The target was a recombinase from Streptomyces, possibly a single domain of it.

Target sequence: MLQVNPKMLPRLAEVEKNLALRRERAEEKQWLGEIEGIDMTLTFVRTKQADSARPACSHPPGWPVGD

Starting minibinder sequence: SPEIEAEAEAIVEEIGPVDPQAEENIKTLAELFLEDLKEEEPRIGAAAARAKKKILVRYLRYLLGPPGAHPPGAIPPSLLKAARKAILG

In silico complex, binder last:
């Protein structure tokens, strides 16, 4: 599990910071494809950060639609 | 793992020269994706793994690569779809 690599957490924070700055620039320029790519990557990074901070208690693929 | 770190370093080299901060961020994302791949598909075959890594290289080059590597805002929709399927899905 990636959540057990504590050296990764500070590195992910730097990545998140960099992506947030790039997203701000992309918004100013209306680069919609870049915004989508940054958002996809941020979601993945944030999911892994949350897994490291909490047990895997998020609702997995069996989660009912519309709950 | 030393193996994932070596693979991530090779990805950084393939993407090309970037400033030191971008290089570190690319390496970090590459390690994250490779570790996730190993966890989610521990029995992945070598050919399938190579295919996913090629998508990863293209994706990271567009996302964090050198400023002149692609037109601004021009991450191809097909690459975004491939990355979502191969790396995030």
């Amino acid at each position: 599990m990636l959540q057990v690599n504590p050296k990764m957490l500070p590195r992910l924070a730097e990545v998140e910071k960099n992506l947030a700055l790039r997203r701000e620039r992309a918004e100013e320029k209306q680069w919609l494809g870049e915004i989508e790519g940054i958002d996809m990557t941020l979601t993945f990074v944030r999911t892994k950060q949350a897994d490291s901070a909490r047990p895997a208690c998020s609702h997995p693929p069996g989660w009912p639609v519309g709950d | 793992s030393p193996e994932i770190e070596a693979e991530a370093e090779a990805i950084v080299e393939e993407i090309g020269p970037v400033d030191p901060q971008a290089e570190e961020n690319i390496k970090t994302l590459a390690e994250l994706f490779l570790e996730d791949l190993k966890e989610e598909e521990p029995r992945i075959g070598a050919a399938a793994a190579r295919a996913k890594k090629k998508i990863l290289v293209r994706y990271l080059r567009y996302l964090l690569g050198p400023p002149g590597a692609h037109p601004p805002g021009a991450i191809p929709p097909s690459l975004l779809k491939a990355a979502r399927k191969a790396i995030l899905g």

Every structure and binding outcome described here came from computation, not from experiment.

The first mutant changed binder Tyr59 to Arg and Arg84 to Lys. Tyr59, in helix 3, had hydrogen bonded to target Thr41 and the Gly37 backbone, while Arg84, in helix 4, had formed a salt bridge with target Glu36 and rested against Met40. Predicted binding was weaker than for the starting design, which remained the current lead. Lys84 kept the arginine's contacts, but Arg59 found no steady partner, suggesting that a charge suited position 59 poorly.

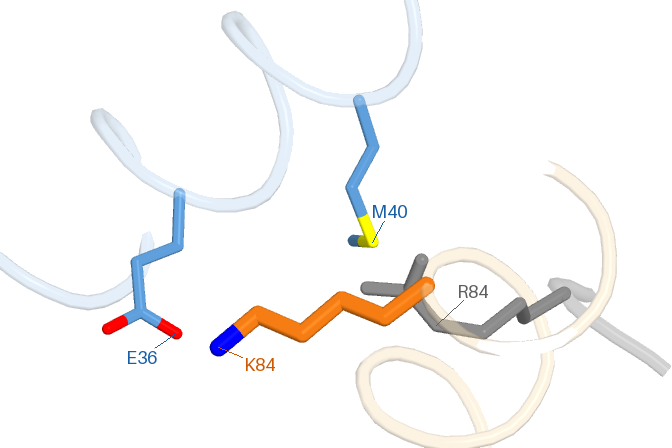
Arg84 to Lys beside target Glu36 and Met40, with the old binder laid onto the new pose, the old side chain gray, the new one orange and target residues blue. Dashes in these pictures mark polar contacts in a single prediction; the description keeps to bonds found in a majority of the models.

Next, binder Lys27 went to Phe and Leu64 to Ile. Lys27, in helix 2, had only grazed target Arg11, and Leu64, in helix 3, had leaned on target Arg22. Predicted binding was far weaker, and the complex could not be modelled reliably. Isoleucine branches close to the backbone and may have fitted the helix less well, but either mutation could have been responsible.

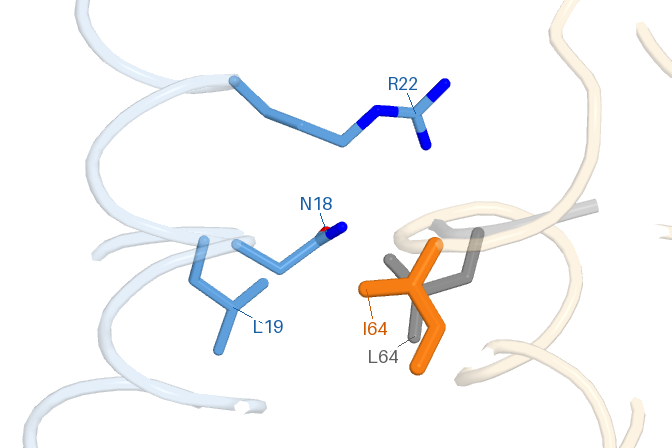
Leu64 to Ile, with target Asn18, Leu19 and Arg22.

Binder Thr28 to Trp was paired with Tyr59 to Ser. From helix 2, Thr28 had hydrogen bonded to target Arg11 and nestled against Leu12 and Val15; Tyr59 had bonded to target Gly37 and Thr41. The pair gave much weaker predicted binding. No dependable pose emerged. Tryptophan may have crowded the threonine's site, while serine would have offered little nonpolar surface.

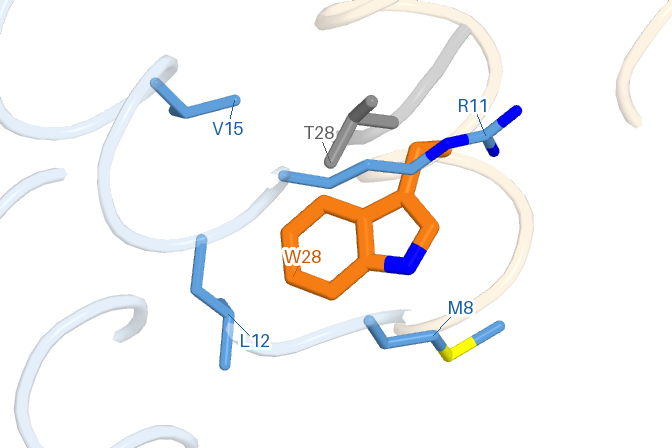
Thr28 to Trp among target Met8, Arg11, Leu12 and Val15.

Another mutant took binder Lys27 to His, at the edge of target Arg11, and Tyr59 to Asp, opposite target Gly37 and Thr41. Binding was predicted to be far weaker. The binder's placement was uncertain, though the cost of burying a carboxylate against the target helix offered a plausible explanation.

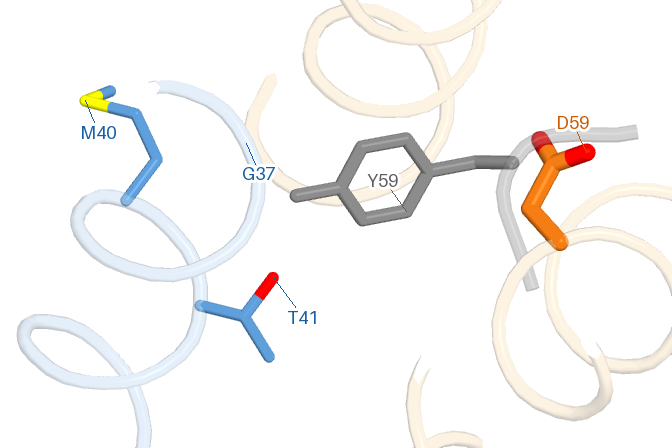
Tyr59 to Asp, with target Gly37, Met40 and Thr41.

Binder Lys27 to Trp came with Ile75 to Arg. The lysine had brushed target Arg11, and Ile75, in a loop, had lain against target Glu34. Predicted binding fell far below that of the current lead. Arginine could in principle have paired with Glu34, but there was no trustworthy pose to show this or to explain the loss.

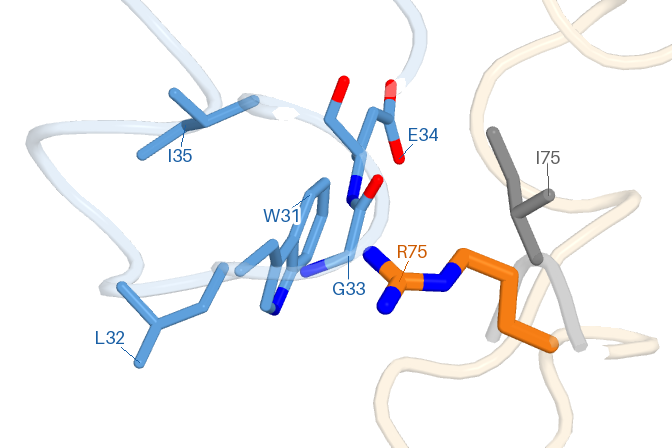
Ile75 to Arg near target Trp31, Gly33 and Glu34, with the mutant laid onto the earlier design's pose.

In binder helix 2, Glu24 was changed to Gln and Glu31 to Asp. Glu24 had scarcely reached target Arg11, whereas Glu31 had formed a salt bridge with it. The result was much weaker predicted binding. Gln24 stayed marginal, Asp31 made no steady contact, and binder Thr28 lost its hydrogen bond to Arg11. Aspartate, one methylene shorter, probably could not reach the arginine, and gains elsewhere, such as binder Leu64 against target Leu19, did not compensate.

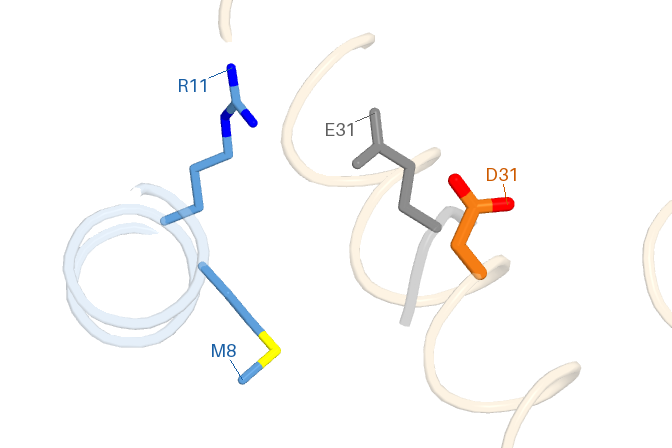
Glu31 to Asp beside target Met8 and Arg11.

Binder Glu31 to Asn was then combined with Leu32 to Phe. Glu31 had paired with target Arg11, and Leu32 had sat among target Leu12, Phe44, Val45 and Lys48. Predicted binding was about the same, so neither mutation was kept. Asn31 touched target Met8, while Phe32 gave up Val45 and added target Val4 and Met8. Binder Glu5 took over the salt bridge to Arg11, which, together with the ring's wider reach, may have offset the loss of Glu31.

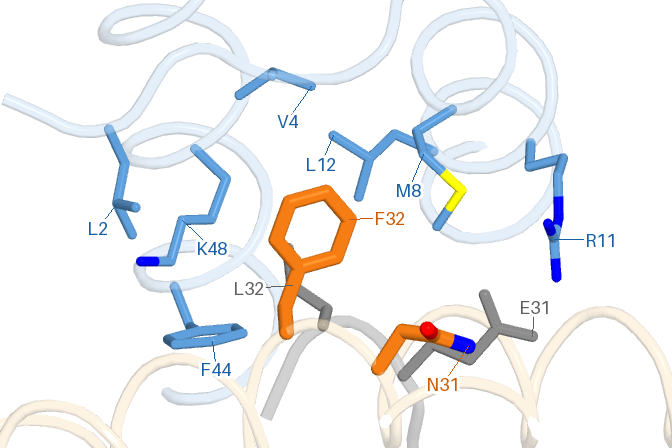
Leu32 to Phe and Glu31 to Asn, with target Val4, Met8, Arg11, Leu12, Phe44 and Lys48.

The following mutant carried binder Lys27 to Trp and Glu31 to Asp, altering both a glancing contact and the salt bridge with target Arg11. It was predicted to bind far more weakly. Neither new side chain engaged the target steadily, and binder Leu29 shifted from target Thr41 toward Phe44 and Val45. Aspartate again seemed too short, although its effect was not isolated.

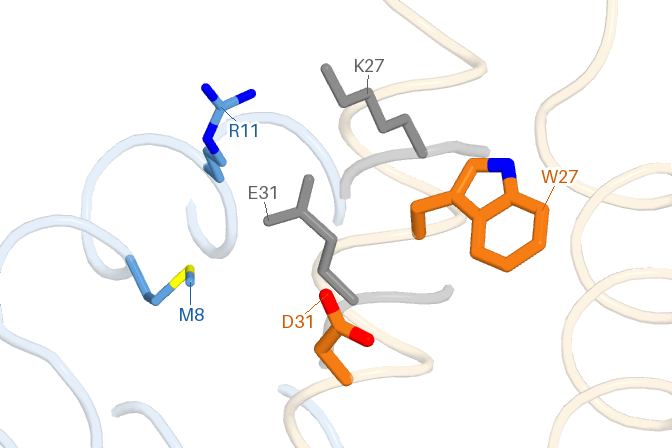
Glu31 to Asp and Lys27 to Trp, with target Met8 and Arg11.

Binder Lys27 to Asp was tested with Gly73 to Trp. Both residues had been peripheral, Lys27 near target Arg11 and the loop residue Gly73 near target Trp31 and Glu34. Predicted binding weakened. Neither replacement held a contact, and the salt bridge from binder Glu31 to Arg11 disappeared. Reversing a nearby charge may have disturbed that pairing, or the loop may have needed glycine's flexibility.

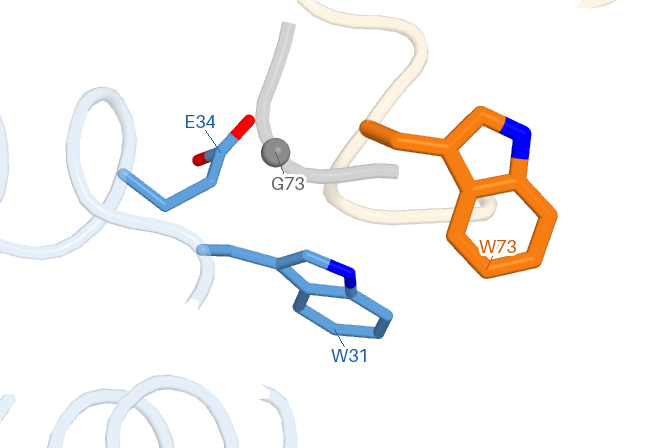
Gly73 to Trp near target Trp31 and Glu34.

Binder Thr28 to Gln and Arg84 to Phe followed. Thr28 had fitted against target Arg11, Leu12 and Val15, and Arg84 against target Glu36 and Met40. Computed binding was much weaker, with no reliable arrangement of the complex. Phenylalanine could not have kept the salt bridge to Glu36, and glutamine was perhaps too long for position 28.

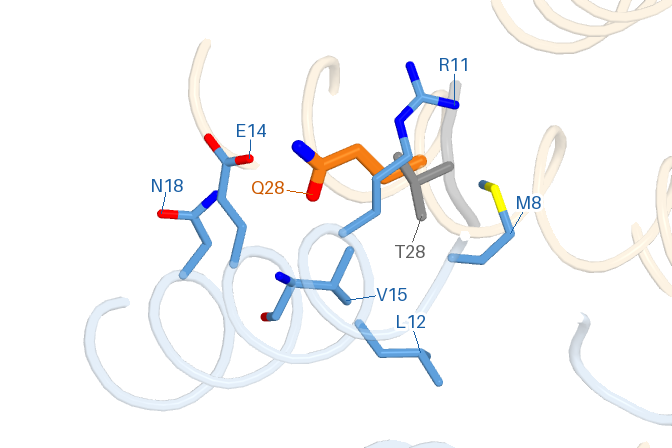
Thr28 to Gln, with target residues including Arg11, Leu12 and Val15.

A single mutation, binder Glu3 to Ala, altered a helix 1 residue that had no steady contact with the target. Predicted binding was essentially unchanged, and the current lead stood. Ala3 made no lasting contact either, as expected for a position away from the interface.

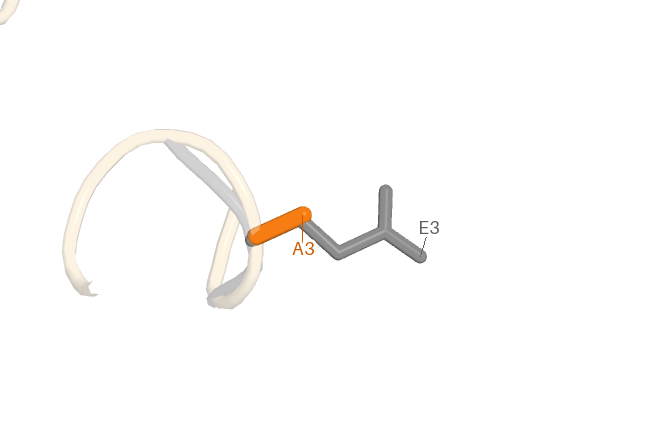
Glu3 to Ala, with no target residue close enough to be drawn.

Binder Lys27 to Asp returned alongside Leu64 to Tyr. The lysine had skimmed target Arg11, and the leucine had rested on target Arg22. Far weaker binding was predicted. Without a credible pose the cause stayed open, though tyrosine's large ring may have been hard to accommodate beside Arg22.

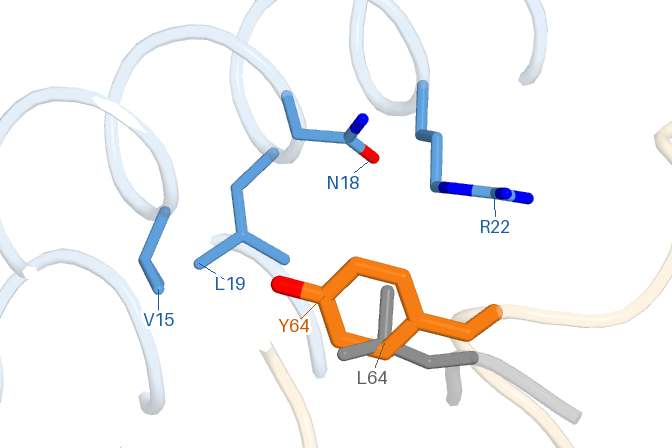
Leu64 to Tyr, with target Val15, Asn18, Leu19 and Arg22.

Binder Thr28 to Tyr and Leu32 to Tyr lay a helical turn apart. Thr28 had touched target Arg11, Leu12 and Val15, and Leu32 had spanned target Leu12, Phe44, Val45 and Lys48. Predicted binding weakened sharply, and the binder could not be placed with confidence. Since position 32 had accepted phenylalanine, crowding at 28 seemed the likelier cause, although burying a hydroxyl at 32 could also have been costly.

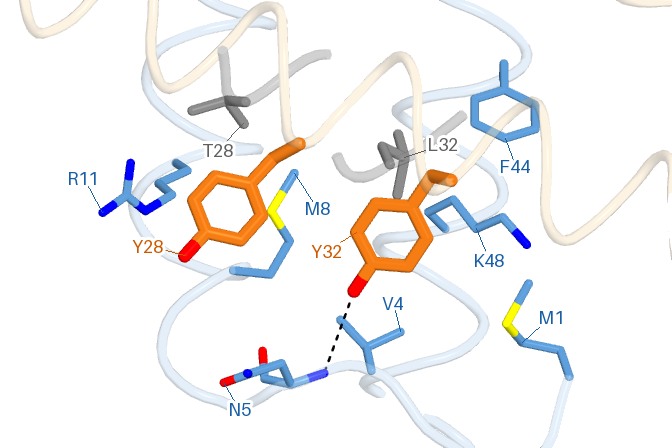
Leu32 to Tyr and Thr28 to Tyr, with target residues including Met8, Arg11, Phe44 and Lys48.

The next mutant changed binder Leu29 to Asn and Leu80 to Asp. Leu29, in helix 2, had contacted target Val15 and Thr41, and Leu80, in helix 4, had covered target Gly33 and Glu36. Its predicted binding was far weaker, with no well-defined pose. Both mutations removed nonpolar surface, and Asp80 may also have been repelled by Glu36.

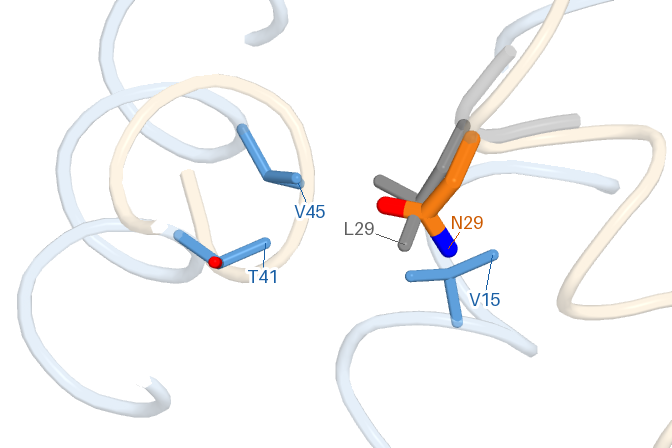
Leu29 to Asn near target Val15, Thr41 and Val45, with the mutant laid onto the earlier design's pose.

Binder Pro67 to Glu was paired with Ile87 to Leu. Pro67, in a loop, had lacked a steady partner, and Ile87, in helix 4, had only just reached target Phe44. Predicted binding was stronger, and this mutant became the current lead. Glu67 formed a salt bridge with target Arg25, and Leu87 settled against Phe44. Binder Leu29 also gained contact with Phe44 as binder Asp36 lost it, and binder Leu88 reached target Thr43. The new charge pair and the closer nonpolar packing may both have helped, but their shares could not be separated.

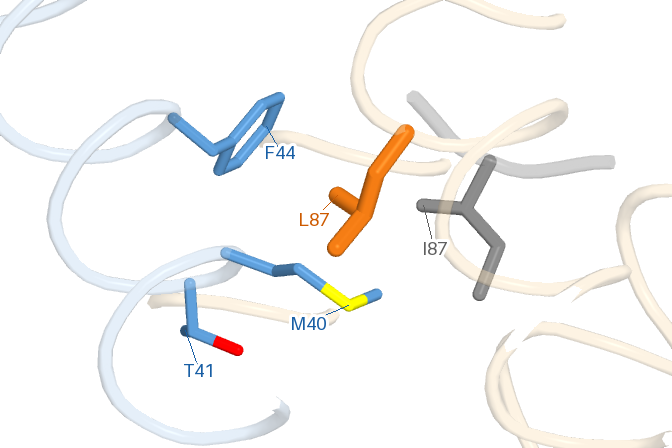
Ile87 to Leu, with target Met40, Thr41 and Phe44.

On that background, binder Leu64 went to Phe and Arg84 to Lys. Leu64 had lain against target Arg22, and Arg84 had engaged target Glu36 and Met40. Binding was predicted to be weaker than for the current lead. Phe64 contacted target Leu19 instead of Arg22, Lys84 kept only Met40, and binder Glu67 lost target Arg25. The ring may have displaced the end of helix 3 and its loop, and the missing salt bridges probably contributed.

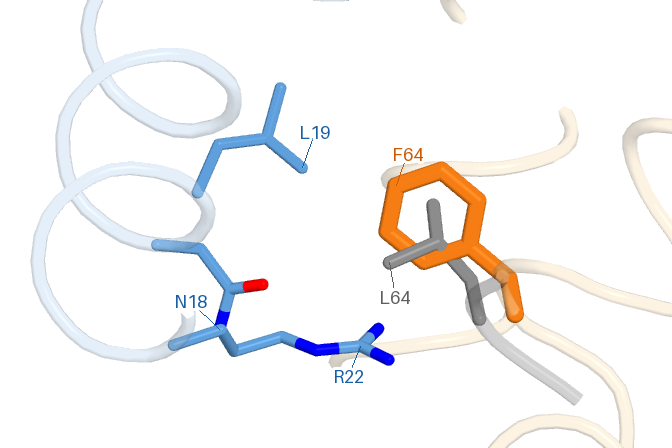
Leu64 to Phe, with target Asn18, Leu19 and Arg22.

Binder Tyr59 to Leu was made alone. In the current lead, the tyrosine had lain over target Gly37 and Met40 and hydrogen bonded to Thr41 and the Gly37 backbone. The mutation strengthened predicted binding and was carried forward. Leu59 touched those residues only lightly, while binder Leu63 shifted from target Thr41 to Gly37. The contacts did not readily explain the gain, but the tyrosine's hydrogen bonds were evidently dispensable. A compact nonpolar side chain may have let the helices settle together without the polarity of Arg, Ser or Asp.

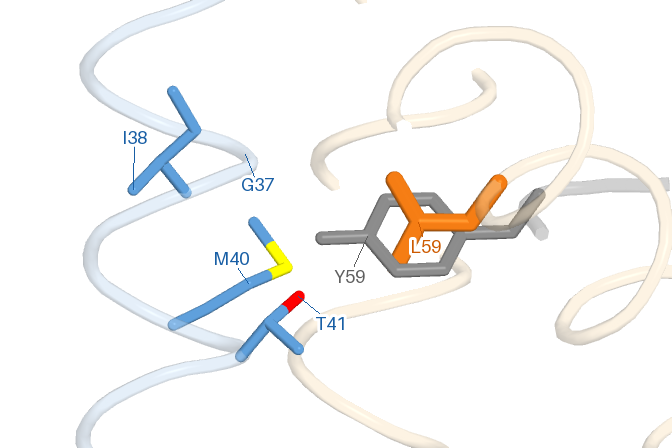
Tyr59 to Leu, with target Gly37, Ile38, Met40 and Thr41.

Binder Leu32 to Ala trimmed a side chain that by then contacted target Met8, Leu12 and Phe44. Predicted binding hardly moved, and the leucine was retained. Ala32 touched target Phe44 and Lys48, while binder Thr28 picked up target Leu12 and binder Asn25 reached target Asn18. Small adjustments along helix 2 apparently made up for the lost bulk.

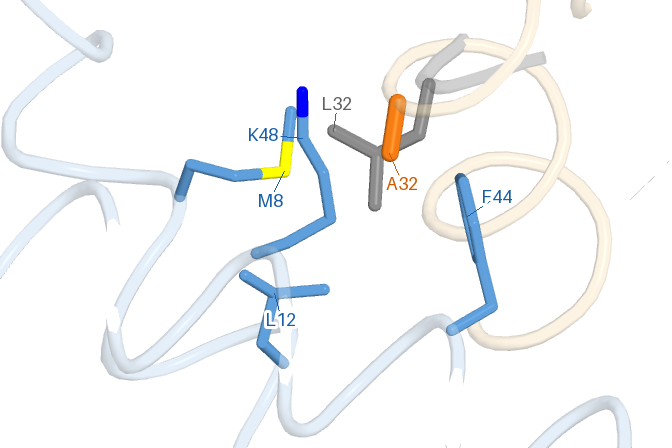
Leu32 to Ala, with target Met8, Leu12, Phe44 and Lys48.

Binder Lys27 to Arg was combined with Ala83 to Tyr. Lys27 had grazed target Arg11, and Ala83, in helix 4, had been at the fringe of target Met40. Predicted binding was comparable to that of the current lead, which stayed in place. Arg27 remained peripheral. Tyr83 pressed against Met40 and hydrogen bonded to target Thr41, but binder Leu80 lost target Glu36, so gains and losses may have cancelled.

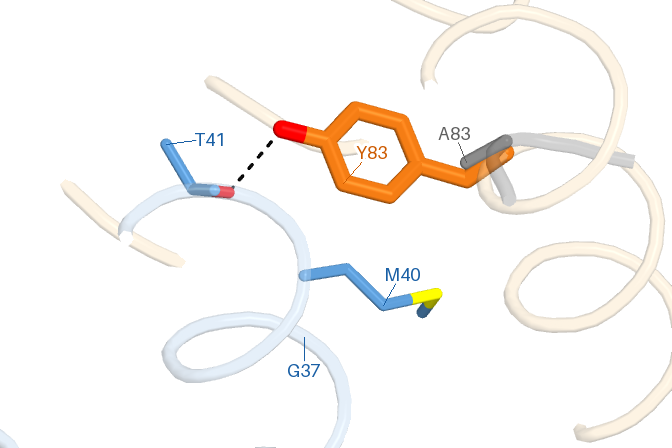
Ala83 to Tyr, with target Gly37, Met40 and Thr41.

The best design overall carried Tyr59 to Leu, Pro67 to Glu and Ile87 to Leu. Its predicted binding was far stronger than that of the starting design, and its interface was modelled with confidence.

Final sequence: SPEIEAEAEAIVEEIGPVDPQAEENIKTLAELFLEDLKEEEPRIGAAAARAKKKILVRLLRYLLGPEGAHPPGAIPPSLLKAARKALLG

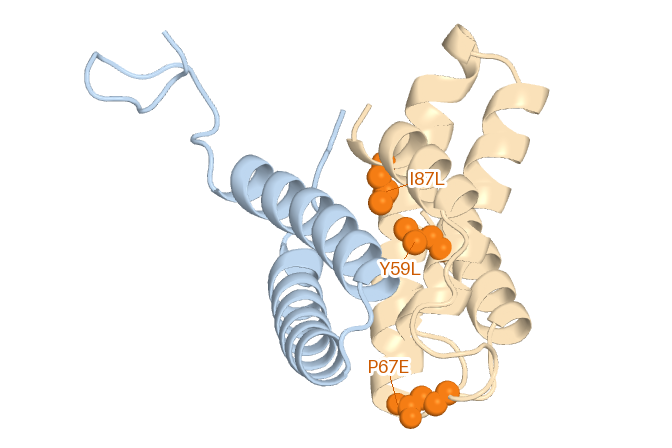
The whole final complex, with the target pale blue, the binder pale orange and the side chains that differ from the start as orange spheres.

Taken together, the predictions favored a nonpolar binder face bordered by complementary charges. Binder Leu29, Leu32, Phe33, Leu87 and Leu88 gathered around target Phe44, and the helix 4 leucines at 80, 87 and 88 covered target Met40. Binder Leu63 and Leu64 held target Arg22 through a backbone hydrogen bond and side-chain packing, respectively, while binder Pro72 and Ile75 met target Trp31 and Glu34. Salt bridges joined binder Glu31, Asp36, Glu67 and Arg84 to target Arg11, Lys48, Arg25 and Glu36, in that order. The models preferred a small threonine at binder position 28 and leucine at 59, the only gain traced to a single mutation, whereas position 32 tolerated nonpolar side chains of quite different sizes.

The predictions argued against larger residues at binder position 28, aspartate at 31, charged or small polar residues at 59, polar replacements at 29 and 80, and isoleucine or aromatic rings at 64. Every mutant that replaced Arg84 or removed the positive charge at 27 also had weaker predicted binding. All of these cautions came from paired mutations, so they applied more firmly to the combinations than to any one residue.